# Design review of an antibody Fv against a response regulator receiver domain

The target is a response regulator receiver domain-containing protein from Hyphomicrobiales.

Target sequence: MRILVVEDDPLIREFVVDALREEGHQVIHAADGEEALAWCKRKVAEVLVTDVKLPGKIDGWQIAEQCREHDPRLPVIYATGFSPVTPRPVAGSLVLQKPYHPDQVVAAIREMTGRKR

Starting Fv, numbered sequentially along each chain: VH: QVQLVQSGAEVKETGESLNISCKVSGNPSLGRSISWVRQMPGNGLEWMGRIRPYFGSPNYRPSFQGHVTISADKSTSTAYLQWRSLKASDTAMYYCARANYAKIDGSDFPAGLAIWGQGTMVTVSS VL: EIVMTQSPLTLPVTPGAPASISCRSSQSLLLSFGNSLLDWYLQKPGQSPQLLIYLASNRFSGVPDRFSGSGSGTDFTLKISRVEAEDVGVYYCMQFLGGRDFGQGTRLEIK

Here is the predicted structure of the unmutated complex.
Amino acid sequence: MRILVVEDDPLIREFVVDALREEGHQVIHAADGEEALAWCKRKVAEVLVTDVKLPGKIDGWQIAEQCREHDPRLPVIYATGFSPVTPRPVAGSLVLQKPYHPDQVVAAIREMTGRKR
Amino acid sequence: QVQLVQSGAEVKETGESLNISCKVSGNPSLGRSISWVRQMPGNGLEWMGRIRPYFGSPNYRPSFQGHVTISADKSTSTAYLQWRSLKASDTAMYYCARANYAKIDGSDFPAGLAIWGQGTMVTVSS
Amino acid sequence: EIVMTQSPLTLPVTPGAPASISCRSSQSLLLSFGNSLLDWYLQKPGQSPQLLIYLASNRFSGVPDRFSGSGSGTDFTLKISRVEAEDVGVYYCMQFLGGRDFGQGTRLEIK
Repeated sequence: MRILVVEDDPLIREFVVDALREEGHQVIHAADGEEALAWCKRKVAEVLVTDVKLPGKIDGWQIAEQCREHDPRLPVIYATGFSPVTPRPVAGSLVLQKPYHPDQVVAAIREMTGRKR
Repeated sequence: QVQLVQSGAEVKETGESLNISCKVSGNPSLGRSISWVRQMPGNGLEWMGRIRPYFGSPNYRPSFQGHVTISADKSTSTAYLQWRSLKASDTAMYYCARANYAKIDGSDFPAGLAIWGQGTMVTVSS
Repeated sequence: EIVMTQSPLTLPVTPGAPASISCRSSQSLLLSFGNSLLDWYLQKPGQSPQLLIYLASNRFSGVPDRFSGSGSGTDFTLKISRVEAEDVGVYYCMQFLGGRDFGQGTRLEIK
């Protein structure tokens, strides 16, 4: 599947990208919310994996909400750590608590997309 | 340039413990998985499980869960396959294998067991 | 677990002749955007397995162009346009949609 990964930490991004590619996925990555939203407008991603806290003014909650405006059924997986903002996950999403194993992202994608026709 | 170098052949008796190794040489990515593959004499390949050395939590094929232990030492870039009590049916060739991501030349190289160790023959006599 | 069934299990071939190996999965290996999660491997006598084809149809680096993969979903084929002596060995398909499962292997032999 084509996966949009939004993660600003280069090392965490590398680990997640590696795990997804090992499962045959194509990965598009973004380091911030502005880059992520640009990809969502192109409607090329089938799954969104996003860190909640990101540099700039756009967080992972907002990224998911706005990407769902373009693709209402987009599967969403959040990676969250400590955040002062009240969680507001989009419907049917999954939330992974940091620290997480990148294979948890692989398993979450399998669960969310394996149930869809 | 990345190579997988396995420990040498083992001749053991039923009930003994064993730990065989697979060292990643070159500039290894510790987040990439190392798989273990069994080949019993005269038989095909069986994927046993995998581990990402940086994280240390293995994934097993269900039929191997509880029968072997897959572990890693990230400081030495080494994966291990361990038995607490060998059975004669553990006689096999054991390979480690890893995906290769070709970021060189702009090729996006998705999953595939592109890099294989030389194999470790384990012989268990009763 | 996805059952991978290869045919034939033994394939005797005259040097220079074409060869075709079939692999069938118990469920579809197709992801969106047309990718099927199937690889082909060759194990030459006395050697470790080597990757030939990834994602059903892509030749791995250094693999001669006489090897080609095709198929999608549940039915896959590996073809060798002109078999050479160095092609002798056992060919395996492997699915990686859920876990990893190899086919039984197809032993290619020279007549």

All structures and binding effects described here are computational predictions, and none has been measured.

Trial 1. Our model suggests that VH R52Y severely hinders recognition of the target. In the starting design, this CDR-H2 arginine forms salt bridges with target E22 and D103 and lies against target A19, H101 and D103. With tyrosine, the Fv can no longer be placed on the target with confidence. The likely reason is that arginine's broad, positively charged tip links two acidic groups, which a neutral ring cannot do as well. The starting design remains the current lead.

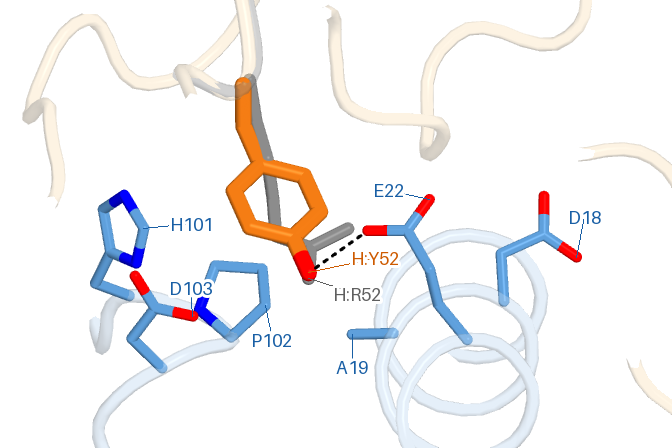
VH R52Y, with the old side chain in gray, the new one in orange and target residues, including A19, E22, H101 and D103, in blue. Throughout, dashed lines are the polar contacts of just the one model drawn; a bond that most other predictions lack is treated as absent in the text.

Trial 2. The VH D108E variant is predicted to leave this binder less able to bind the target than the current lead. The CDR-H3 aspartate makes a salt bridge with target R21. Glutamate keeps that bridge and adds packing against the same arginine, so the contacts do not explain the decline. The longer side chain may simply fit this part of the loop less comfortably. The mutation is dropped.

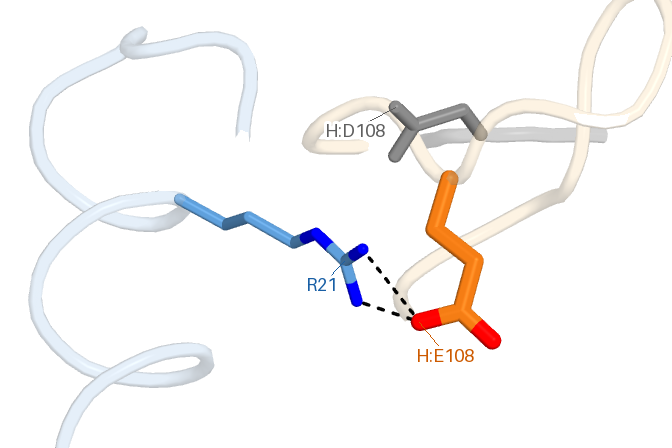
VH D108E beside target R21.

Trial 3. I'd call VH Y54D a heavy loser for predicted binding to the target. This CDR-H2 tyrosine rests against F15 on a target helix, whereas the aspartate variant yields no reliable model of the complex. An exposed phenylalanine offers a nonpolar face that another ring can cover. A short carboxylate probably covers little of it and is costly to strip of water. VH Y54 stays.

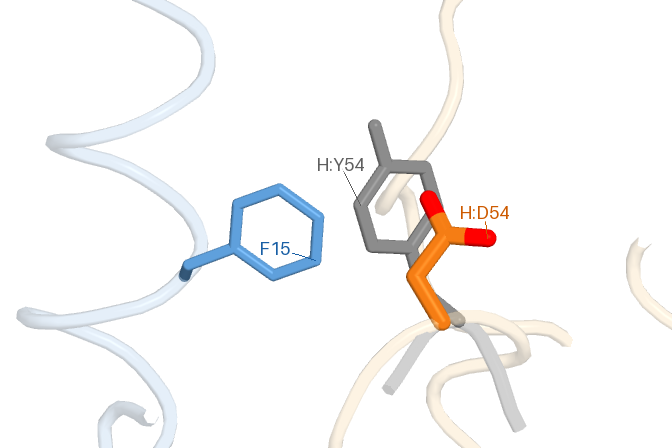
VH Y54D beside target F15.

Trial 4. Carrying VH R52K, the binder is expected to form a far weaker interaction with the target than the current lead does. Arginine pairs with both target E22 and D103, but with lysine no binding arrangement is confidently predicted. Taken with the tyrosine result, this suggests that neither bulk nor positive charge is enough. The site seems to need the reach and multiple hydrogen-bond donors of the flat guanidinium group, and the arginine is retained.

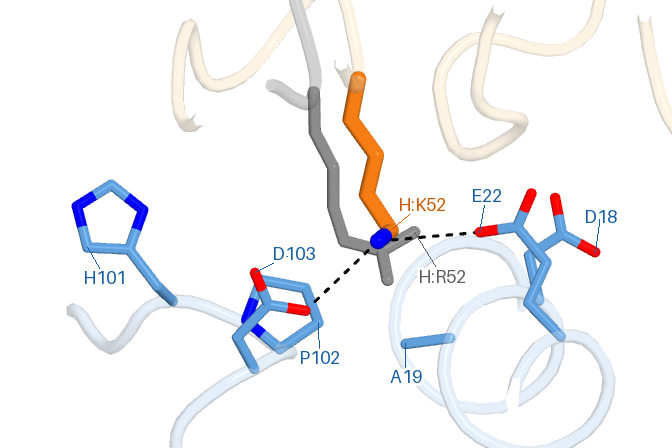
VH R52K among target A19, E22, H101 and D103.

Trial 5. The VH Y101I variant's computed affinity for the target decreases sharply. In the current lead, this CDR-H3 tyrosine hydrogen-bonds to the backbone of target D18 and lies across target D18 and R21. The isoleucine variant gives no trustworthy bound structure. Its shorter, branched side chain has neither a hydroxyl nor a flat face, and either loss could be responsible. The mutation is not kept.

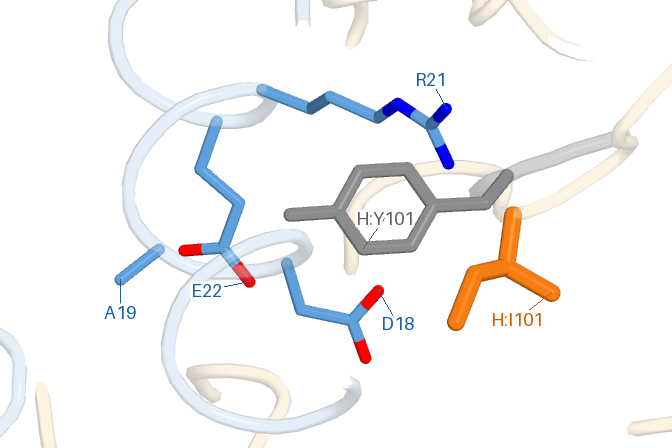
VH Y101I with target D18, A19, R21 and E22.

Trial 6. Our model suggests that VL L31S greatly hinders recognition of the target. The CDR-L1 leucine touches target M1, and with serine the position of the Fv becomes uncertain. A small polar side chain plausibly gives up nonpolar contact with the methionine. That contact alone hardly explains so large an effect, so the leucine may also help shape its loop. The starting design is still the current lead.

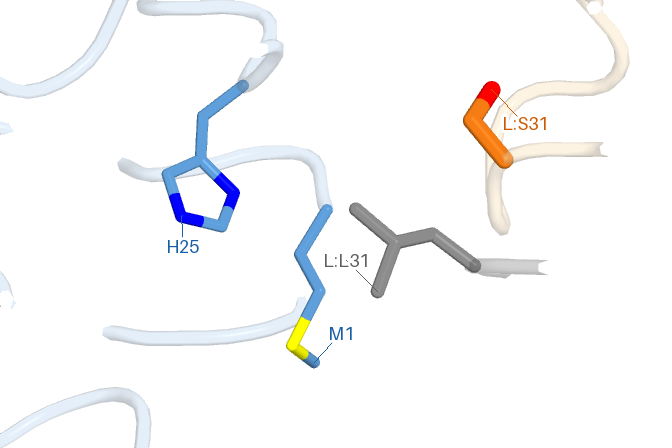
VL L31S near target M1 and H25.

Trial 7. The VH G112Q variant is predicted to leave this binder better able to bind the target. Glycine at this CDR-H3 position has no consistent target contact, while glutamine hydrogen-bonds to the backbone of target E22. Elsewhere, VH R52 stops packing against target H101. A neutral side chain long enough to reach the target's main chain appears to outweigh that loss. VH G112Q is carried forward in the current lead.

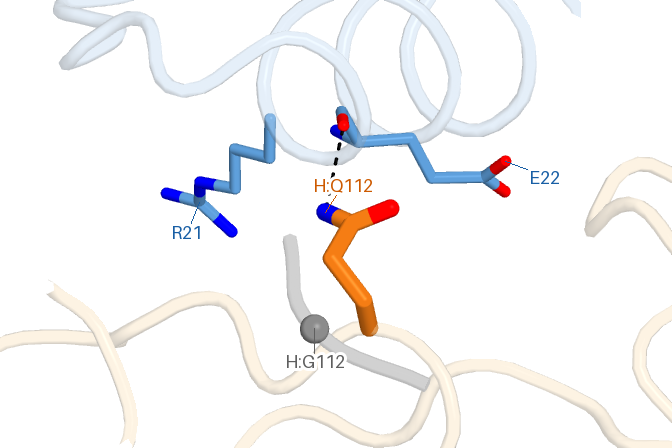
VH G112Q beside target R21 and E22.

Trial 8. I'd call VL F33L roughly neutral for predicted binding to the target. In the current lead, the CDR-L1 phenylalanine leans on target E46. Leucine instead meets target M1, R2 and Q26. One set of packing contacts seems to stand in for the other, which suggests that an aromatic ring is not essential here. With no clear gain, the current lead keeps VL F33.

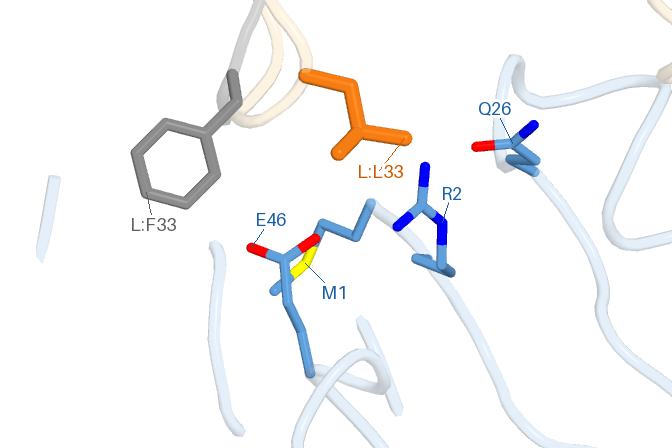
VL F33L with target M1, R2, Q26 and E46.

Trial 9. Carrying VH P110M, the binder forms a modelled interaction with the target that is stronger than that of the current lead. The CDR-H3 proline only grazes target R21 and G24, whereas methionine settles against target D18, R21 and E22. Its flexible, nonpolar side chain probably suits the carbon-rich stems of these charged helix residues. VH Y101 also gains a hydrogen bond to target R21 and VL L31 reaches target R115, while VH D108 loses its salt bridge with target R21. VH P110M joins VH G112Q in the current lead.

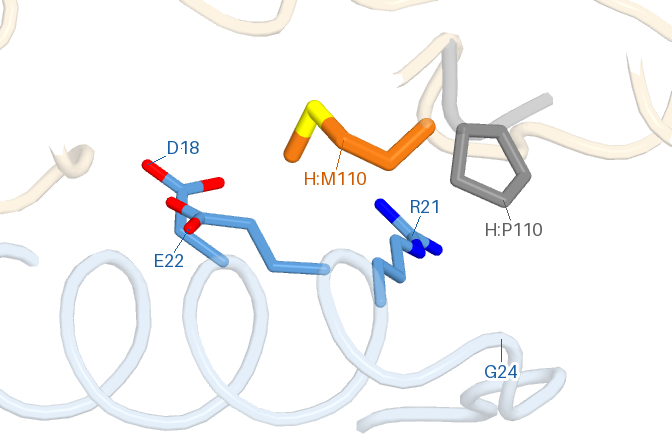
VH P110M with target D18, R21, E22 and G24.

Trial 10. The VH R32N variant's predicted affinity for the target decreases. The CDR-H1 arginine lies against target D18 and forms a salt bridge with it, while asparagine only brushes target D18 and E22. VH D108 also loses a backbone hydrogen bond to target R21. New contacts do appear: VH L30 meets target F15, VH Y101 packs against target D18, and VH G56 makes a backbone hydrogen bond to target H101. They apparently cannot make up for the missing charge pair, and VH R32 stays.

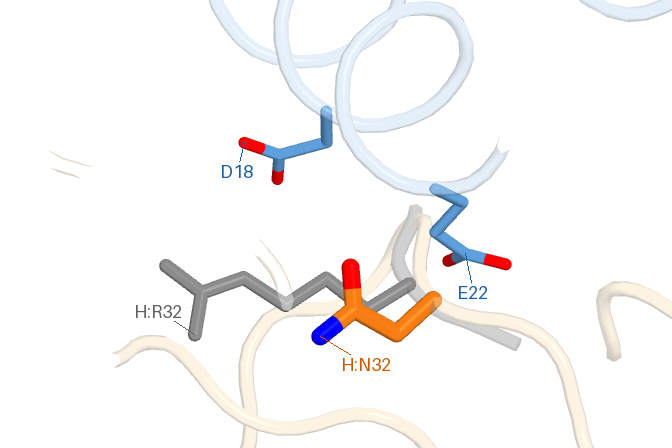
VH R32N near target D18 and E22.

Trial 11. Our model suggests that VH D108P enhances recognition of the target. In the current lead, the aspartate makes only a backbone hydrogen bond to target R21, and proline replaces this with packing against that residue. VH R50 gains a salt bridge with target D103, while target H101 gains packing from VH R52 and a backbone hydrogen bond from VH S57. In exchange, packing is lost between VH R32 and target D18 and between VH F109 and target Q26, as is the bond from VH Q112 to the target E22 backbone. With the aspartate's salt bridge already gone, its charge may be dispensable, and proline may hold CDR-H3 in a favorable shape. The current lead takes on VH D108P.

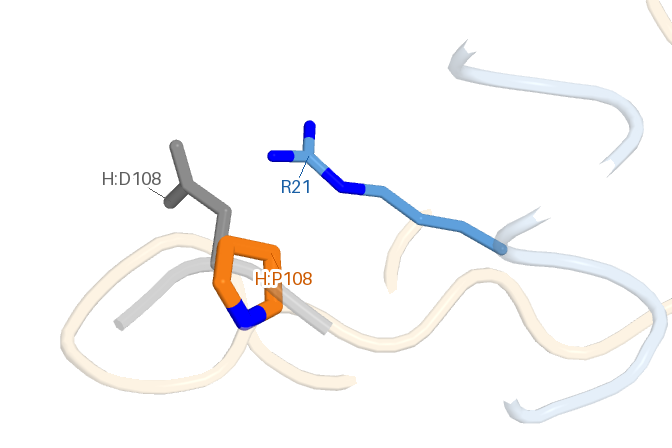
VH D108P beside target R21.

Trial 12. The VH P108I variant is expected to leave this binder less able to bind the target. Isoleucine still packs against target R21, adds a backbone hydrogen bond to it, and restores the VH R32, F109 and Q112 contacts lost in the previous trial. However, VH R50 loses its bridge to target D103, VH S57 its bond to target H101, and VH A99 its packing against target E22. Across aspartate, glutamate, proline and isoleucine, loop geometry seems to matter more than extra contact with target R21. Proline stays.

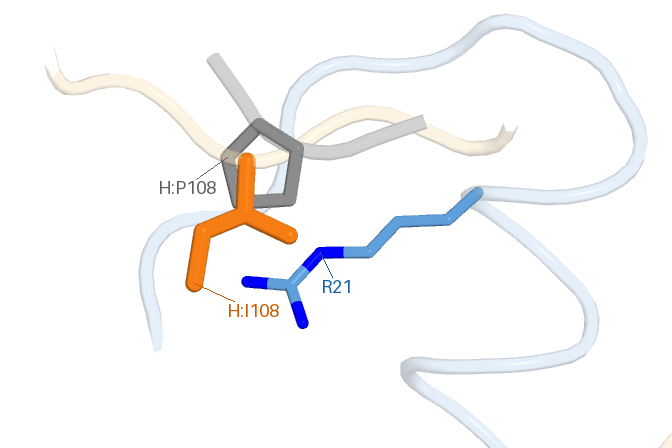
VH P108I beside target R21.

Trial 13. I'd call VH F55K a loser by a wide margin for predicted binding. The CDR-H2 phenylalanine nestles among target F15, H101 and P102, while lysine makes only a backbone hydrogen bond to target H101. Packing of VH R52 against target D103 and of VH F109 against target G24 also disappears, along with a hydrogen bond from VH Q112 to target E22. This cluster of target rings probably suits a broad nonpolar face much better than a flexible, charged chain. The mutation is dropped.

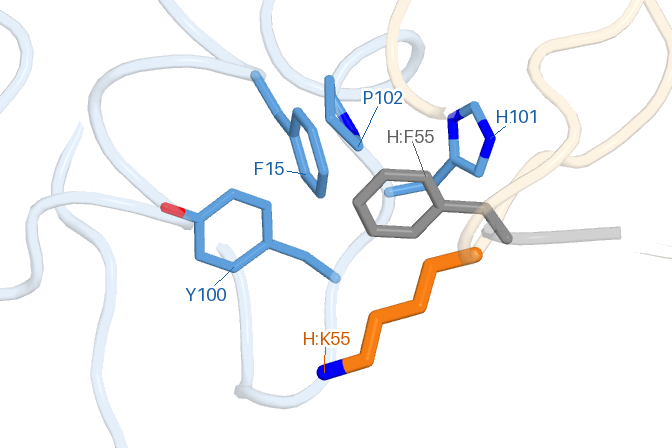
VH F55K among target F15, Y100, H101 and P102.

Trial 14. Carrying VL F96N, the binder is predicted to interact with the target more weakly than the current lead does. The CDR-L3 phenylalanine covers target E23, which asparagine scarcely reaches. Hydrogen bonds are lost from VH S57 to target H101 and from VH Y101 to target D18 and R21. In return, VH F109 meets target Q26, VL L31 meets target G24, and VH Q112 bonds to the target E22 backbone. The ring may both shelter the salt bridges at target E23 and help orient the Fv. VL F96 is retained.

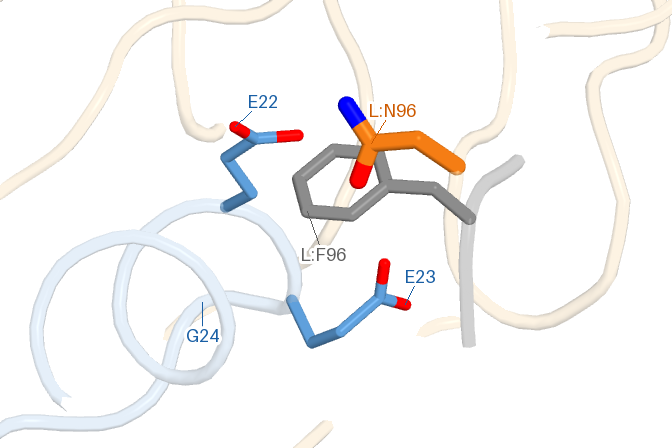
VL F96N near target E22, E23 and G24.

The best design is the one from trial 11, carrying VH D108P, P110M and G112Q, all in CDR-H3. It is predicted to bind far better than the starting design, and its interface is modelled with confidence.

Final Fv: VH: QVQLVQSGAEVKETGESLNISCKVSGNPSLGRSISWVRQMPGNGLEWMGRIRPYFGSPNYRPSFQGHVTISADKSTSTAYLQWRSLKASDTAMYYCARANYAKIDGSPFMAQLAIWGQGTMVTVSS VL: EIVMTQSPLTLPVTPGAPASISCRSSQSLLLSFGNSLLDWYLQKPGQSPQLLIYLASNRFSGVPDRFSGSGSGTDFTLKISRVEAEDVGVYYCMQFLGGRDFGQGTRLEIK

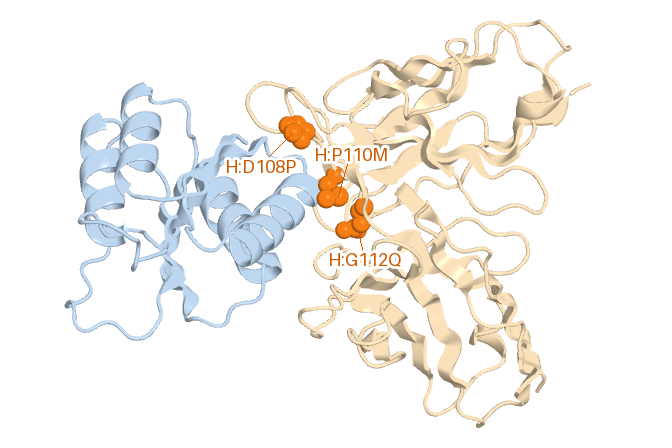
The final complex, with the target in pale blue, the binder in pale orange and the side chains of VH P108, M110 and Q112 as orange spheres.

The predictions favor a binder that meets this target's acidic residues with arginines: VH R32 at target D18, VH R52 at target E22 and D103, and, though not varied here, VH R50 and VL R100 around target E22 and E23. They favor aromatic rings at VH 54 and 55 for the patch around target F15, tyrosine at VH 101 for target D18 and R21, and phenylalanine at VL 96 over target E23. In CDR-L1, leucine is preferred to serine at VL 31, while VL 33 accepts phenylalanine or leucine. Along the target helix from D18 to E22, the preferred set is glutamine at VH 112 for hydrogen bonding, methionine at VH 110 for packing and, with those in place, proline at VH 108. The predictions argue against replacing VH R52 even with lysine, putting charge on the target F15 patch, shrinking VH R32, VH Y101 or VL F96, and using glutamate or isoleucine at VH 108.